Designing a minibinder against a GyrI-like protein

The target is a GyrI-like domain-containing protein from Eubacteriales.

Target sequence: MKYRVVAKEAFSVAGVRTVTEQPGGVWDIIKKDGRMQQMQRDAQGQPVTLGLCFGFDGTGRNDNMVGFVVAEEVPGYAFYTFPPSDWVVLKAEGKISDGVLYKSWQYIHGELIDRQVICQREVPTIEDYQVWNEESDYCRVEIGVAVV

Starting binder sequence: SDPLLERFRQELAGVTSAELLWHMTRHLWWQGRRANGGNLSDADYRAINDVVAEAYRQYRQRREERRAARALQQ

Every structure here, and every verdict on whether binding strengthens, weakens or holds, is computed rather than measured.

1. What does L20F+R26T+R60E do to the starting binder, our initial reference? Predicted affinity falls sharply. In the reference, binder L20 rests against target W105, Q106 and H109, while binder R26 forms a salt bridge with target E127 and a hydrogen bond to Y129. Binder R60 only grazes the target. Threonine is short and uncharged, so it probably cannot stand in for arginine, but the variant has no reliable modelled placement and no single replacement can be blamed.

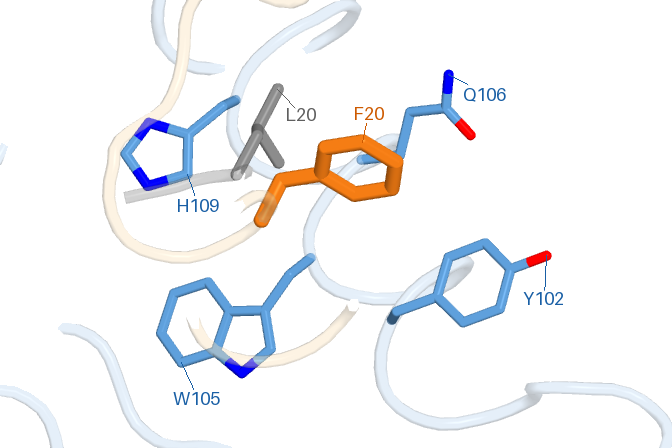
L20F, with the old side chain in gray, the new one in orange, and target Y102, W105, Q106 and H109 in blue. Throughout, dashed lines are the polar contacts of just the one model drawn; the text counts only contacts that most of the models share.

2. How does E19D+L20M+R63F fare? It comes out behind in the prediction. Binder E19 originally lies against target F56 and H109, next to the patch covered by binder L20, while R63 sits at the fringe on the binder's third helix. Aspartate keeps the charge of glutamate with less reach, which may matter here, though the new complex is too uncertain to show it.

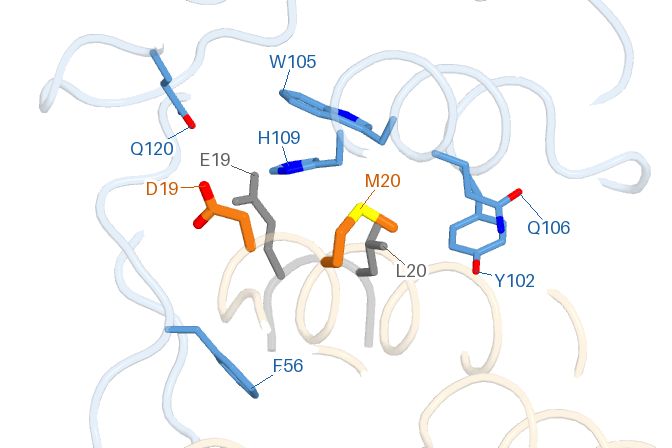
L20M and E19D near target F56, Y102, W105, Q106 and H109.

3. What happens with R33K? Predicted affinity stays about level, and the reference is kept. Binder R33 forms a salt bridge with target E134, whereas the shorter lysine, though still positive, hardly reaches it. That bridge seems to contribute little.

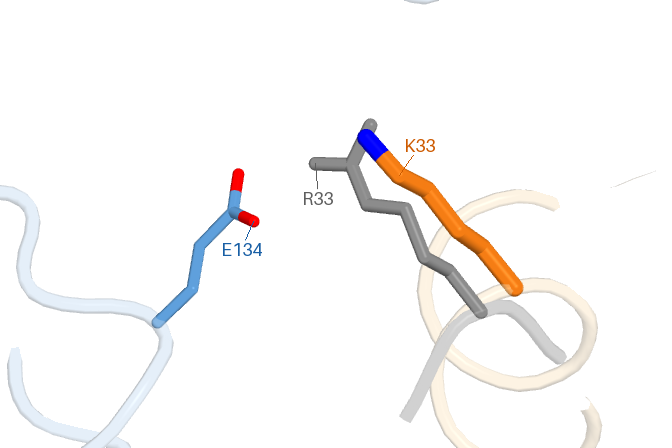
R33K beside target E134.

4. Does W29L+W30M+R33H shift the prediction? It roughly ties the reference in silico and is not adopted. Leucine takes over the contact of binder W29 with target P23, and methionine stays against target W132 while trading L101 for I96. Histidine finds no stable partner, and binder R26 loses its salt bridge to target E127. New contacts may compensate: binder A18 meets target F56, and binder E19 and H23 engage target W105, the latter through a hydrogen bond.

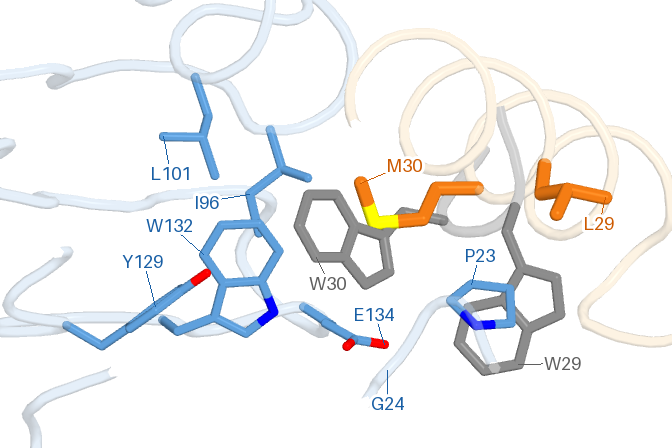
W30M and W29L with target P23, I96, L101, W132 and E134.

5. What is the effect of M24V? Predicted affinity is essentially unchanged, so methionine stays. Both side chains lean on target Y102 from the binder's second helix. With the smaller valine, binder H27 also reaches that tyrosine and binder R60 hydrogen-bonds to the backbone of target G58, without a clear net benefit.

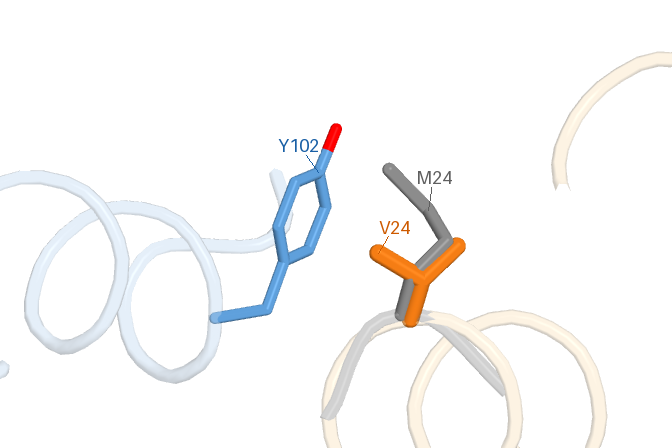
M24V next to target Y102.

6. Where does E19L leave the binder? Its predicted affinity is lower. Leucine might seem a natural partner for the rings of target F56 and H109, where the glutamate lies, yet the binder can no longer be placed with confidence. The site probably values the polar end of glutamate as well as its carbon chain.

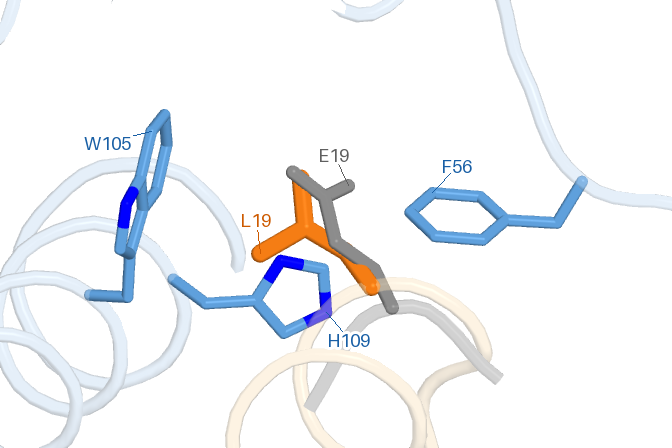
E19L among target F56, W105 and H109.

7. How does A18L+W29I+R33H compare? It underperforms badly in silico. In the reference, binder A18 just brushes target F56 and G58, binder W29 covers target P23, and binder R33 pairs with target E134. R33H was tolerated in variant 4, so suspicion falls on extra bulk at position 18 or the branched isoleucine at 29. No dependable model of the complex is available to decide between them.

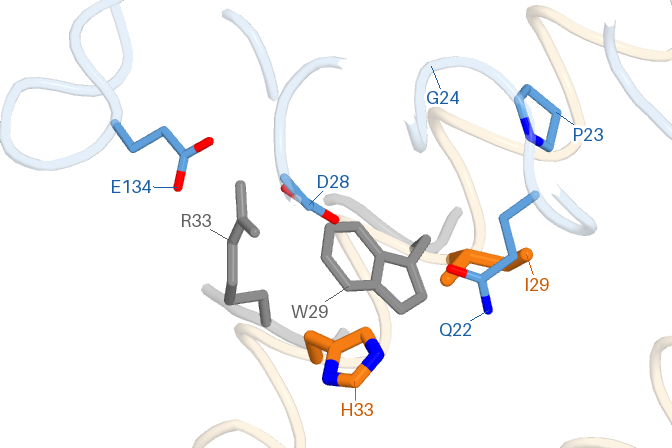
W29I and R33H with target Q22, P23, G24, D28 and E134.

8. What follows from M24G? Predicted affinity rises substantially, and this variant becomes the reference. Methionine pressed against target Y102, while glycine, having no side chain, makes only glancing contact. The contacts alone do not explain the gain, and glycine usually destabilizes a helix. One possibility is that it leaves room for the target's tyrosine in a way that neither methionine nor valine does.

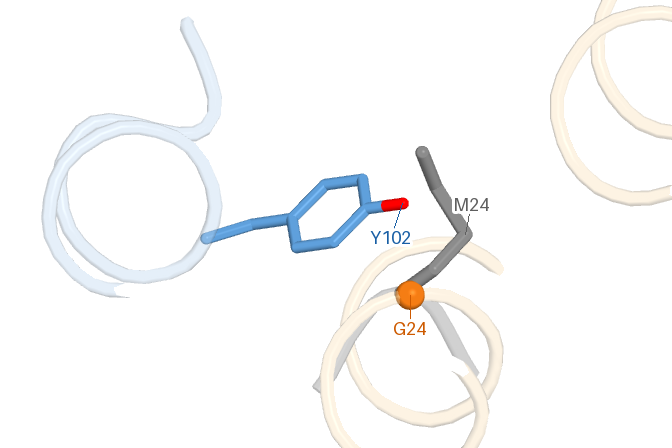
M24G beside target Y102.

9. With G24 in place, what does W22L+Q31S+R63A do? It comes out far behind in the prediction. Binder W22 lay against target F56 and N62; leucine keeps F56 but otherwise meets P23 and C53. Serine loses the hydrogen bond from binder Q31 to the backbone of target S97, and alanine gives up a marginal contact. Although some contacts form elsewhere, binder E19 loses target F56 and its hydrogen bond to H109. The cost may lie in this wider rearrangement.

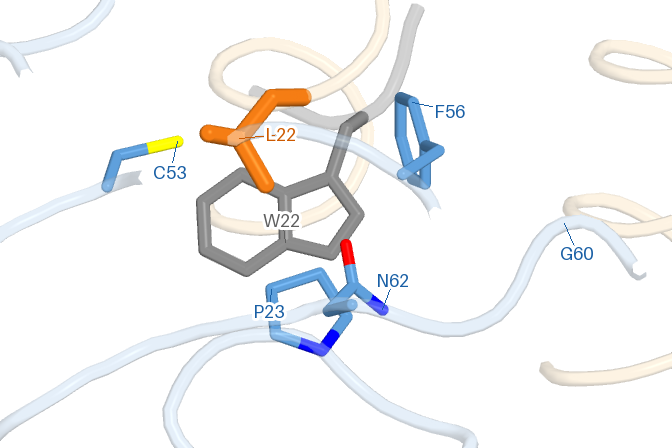
W22L with target P23, C53, F56, G60 and N62.

10. What about W22N alone? Predicted affinity is much lower. A small polar amide replaces the broad ring that covered target F56 and N62, and no trustworthy bound arrangement emerges. In this reference, at least, the binder appears to depend on the surface that the tryptophan buries.

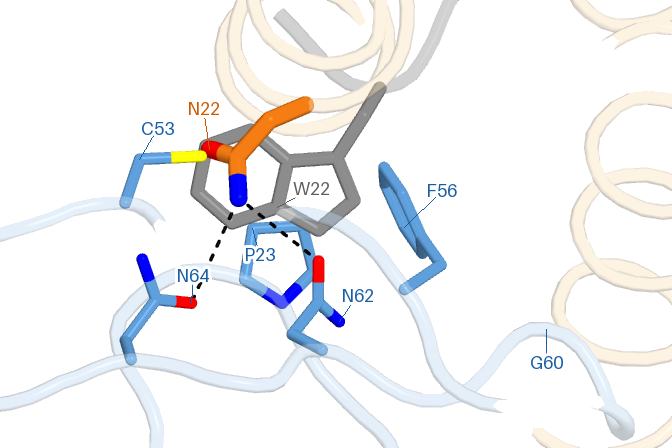
W22N near target P23, C53, F56, N62 and N64.

11. Does Y59L make a difference? The variant underperforms in silico. Y59, on the binder's third helix, only skims target G58 in the reference, and leucine makes no lasting contact. Binder Q31 also stops nestling against target S97. The tyrosine may help position the binder more than its light contact suggests.

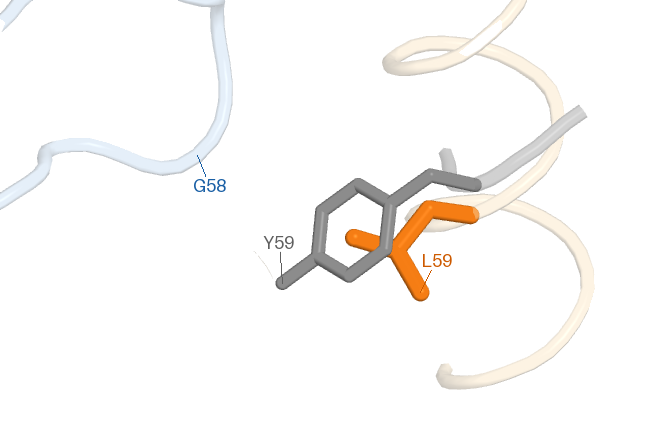
Y59L next to target G58.

12. How does the binder respond to R26V+H27Q+R60F? Predicted affinity falls steeply. Valine cannot reproduce the salt bridge and hydrogen bond from binder R26 to target E127 and Y129, and glutamine lacks the ring that binder H27 sets against target S97, G99 and Y102. Binder R60 was peripheral. The new geometry is uncertain, and although this echoes variant 1, neither variant isolates the loss of R26.

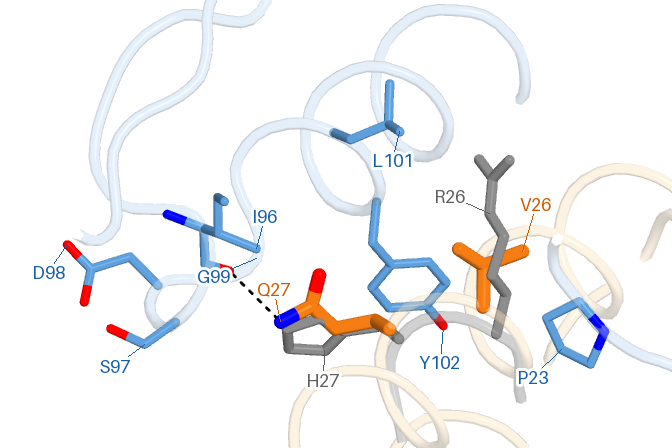
H27Q and R26V with target P23, S97, G99, L101 and Y102.

13. What does W30Y bring? Predicted affinity holds about steady, leaving the reference as it is. Binder W30 sits against target L101 and W132, whereas tyrosine lies along I96, S97 and E134 and offers a hydrogen bond to D137. The extra contacts of binder A18, E19 and H23 from variant 4 reappear. This looks like an even trade of hydrophobic burial for a different, more polar fit.

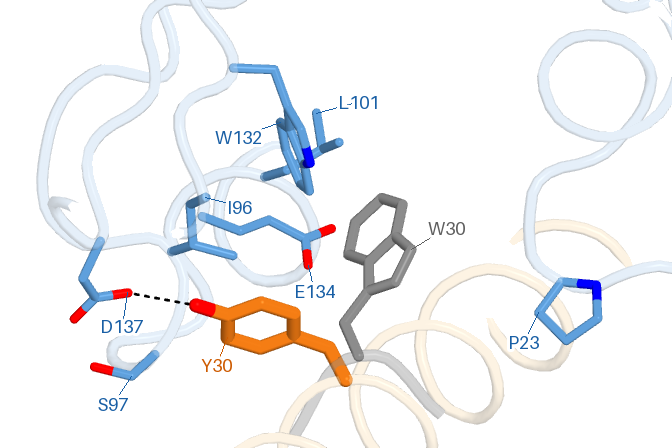
W30Y among target I96, S97, L101, W132, E134 and D137.

14. And Q31L? It finishes about even in the prediction and is set aside. Leucine cannot make the glutamine's hydrogen bond to the backbone of target S97, but it still rests against that residue. The hydrogen bond appears dispensable when the side chain stays in contact.

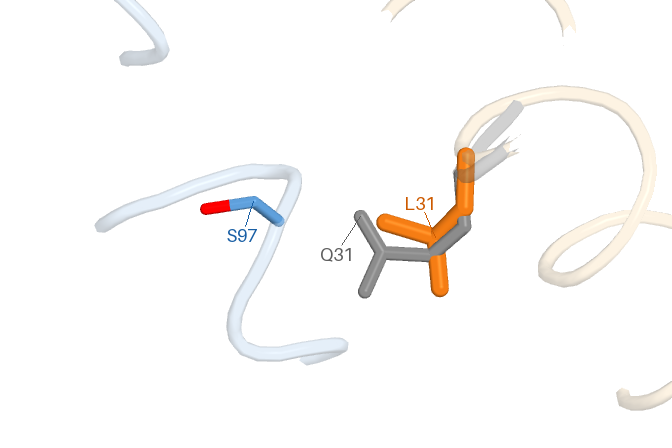
Q31L beside target S97.

15. What is the result of E19A? Predicted affinity is far lower. In the current reference, binder E19 touches target F56 and H109 and hydrogen-bonds to the histidine. Alanine retains only F56, and contacts with target S97 and T59 slip elsewhere. Together with E19L, this suggests that the position needs both reach and a hydrogen-bonding tip.

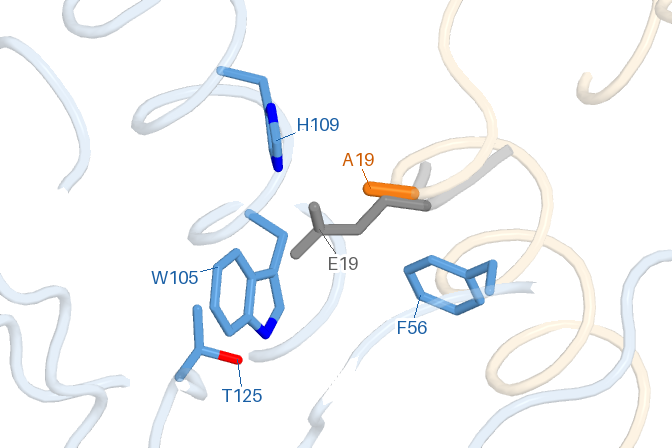
E19A with target F56, W105, H109 and T125.

16. How does Y56S turn out? It lands well behind the reference in the prediction. Binder Y56 spreads across the target loop of G58, T59 and G60, where glycines leave the backbone accessible to a flat ring. Serine makes no sustained contact, and binder W30 comes away from target L101 and W132. New contacts from binder A18 and E19 apparently cannot make up the difference.

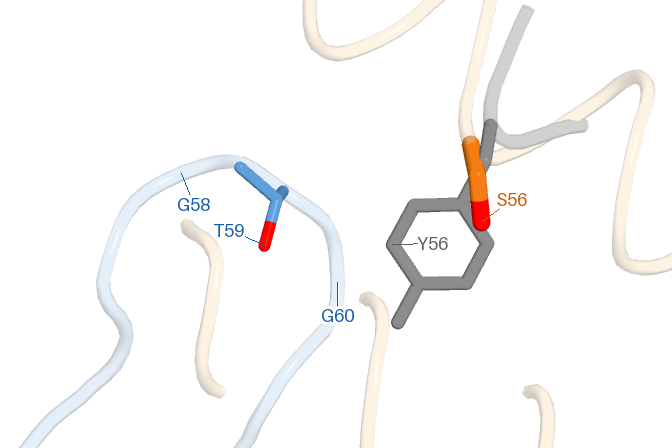
Y56S by target G58, T59 and G60.

17. What does H23V change? Predicted affinity falls a long way. Binder H23 nestles against Y102 and W105 on a target helix, and with valine the model settles on no convincing complex. A short, branched side chain is probably a poor substitute for a flat, polar ring beside these aromatics.

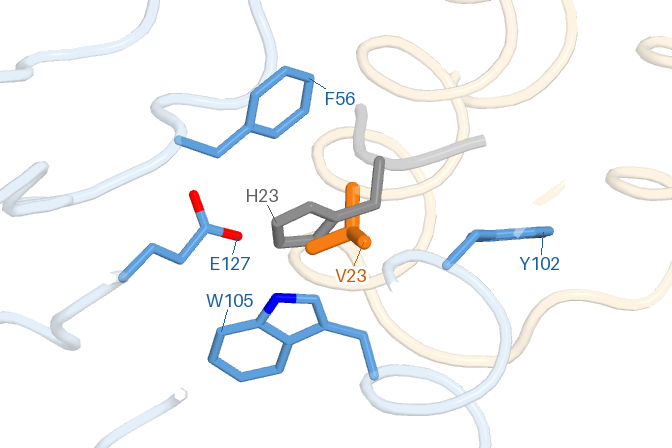
H23V among target F56, Y102, W105 and E127.

18. How does L20M behave on its own? It underperforms by a wide margin in silico. Methionine keeps the leucine's contacts with target W105, Q106 and H109 and adds Y102, while binder Q31 eases off target S97. These contacts do not readily explain so large a loss. Perhaps the more compact, less flexible leucine fits this helical surface better.

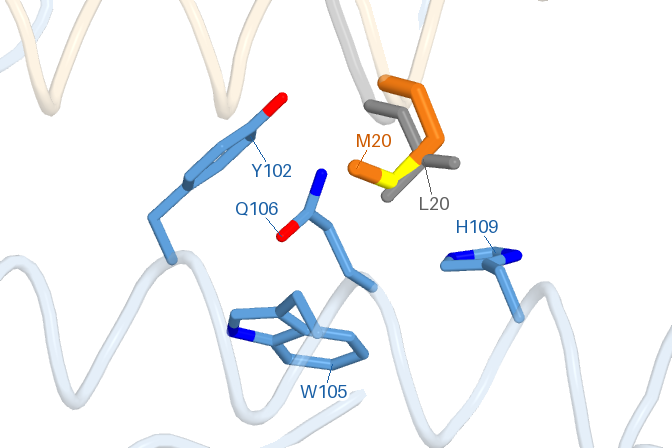
L20M against target Y102, W105, Q106 and H109.

19. What happens when W22N+W30Y+Q31L are combined? The variant comes out ahead in the prediction and becomes the reference. Binder N22 keeps target F56 but loses N62, binder Y30 hydrogen-bonds to target D137, and binder L31 rests on target S97. As with W30Y alone, binder A18 gains target F56, and binder E19 and H23 make new contacts with target W105. Separately, W22N was very costly and the others neutral, so the effects do not simply add. The fit around Y30 may make a smaller residue at 22 acceptable, though the contacts do not establish this.

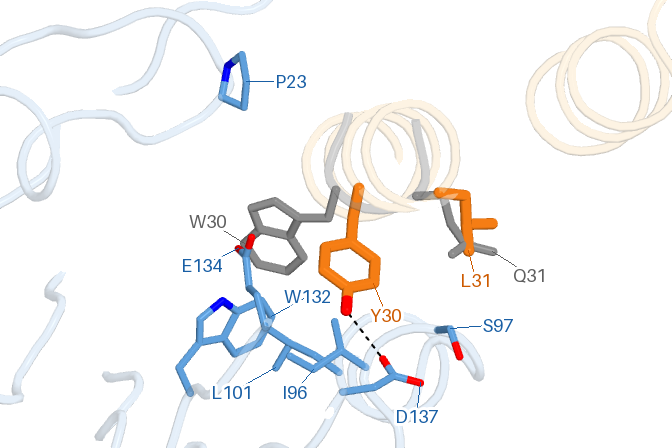
W30Y and Q31L with target I96, S97, L101, W132, E134 and D137.

The best design overall is variant 19, which carries W22N+M24G+W30Y+Q31L. Its predicted affinity is much higher than that of the starting binder, and its interface is modelled with confidence.

Final binder sequence: SDPLLERFRQELAGVTSAELLNHGTRHLWYLGRRANGGNLSDADYRAINDVVAEAYRQYRQRREERRAARALQQ

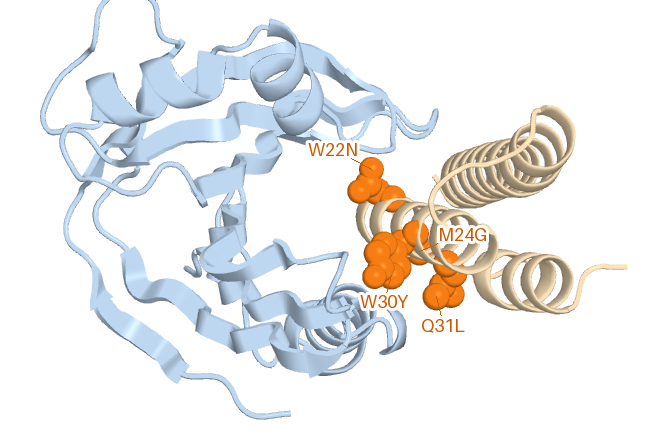
The whole final complex, with the target in pale blue, the binder in pale orange, and side chains that differ from the start as orange spheres.

The predictions favor a binder whose second helix fits closely against target F56, Y102, W105 and H109. Single replacements support a long, polar glutamate at binder position 19, leucine at 20, a histidine ring at 23 and glycine at 24. On the third helix, they favor tyrosines at 56 and 59, facing the target loop around G58. Binder R26, which pairs with target E127 and Y129, and its neighbor H27 also look worth keeping, though that evidence comes only from combined replacements.

The binder has more freedom at position 30 (tryptophan or tyrosine), 31 (glutamine or leucine) and 33 (arginine or lysine). Position 22 depends on context, with asparagine favored only alongside Y30 and L31 and tryptophan otherwise the safer choice. The predictions argue against nonpolar residues at 19, methionine at 20, valine at 23, and removing the aromatic rings at 56 or 59.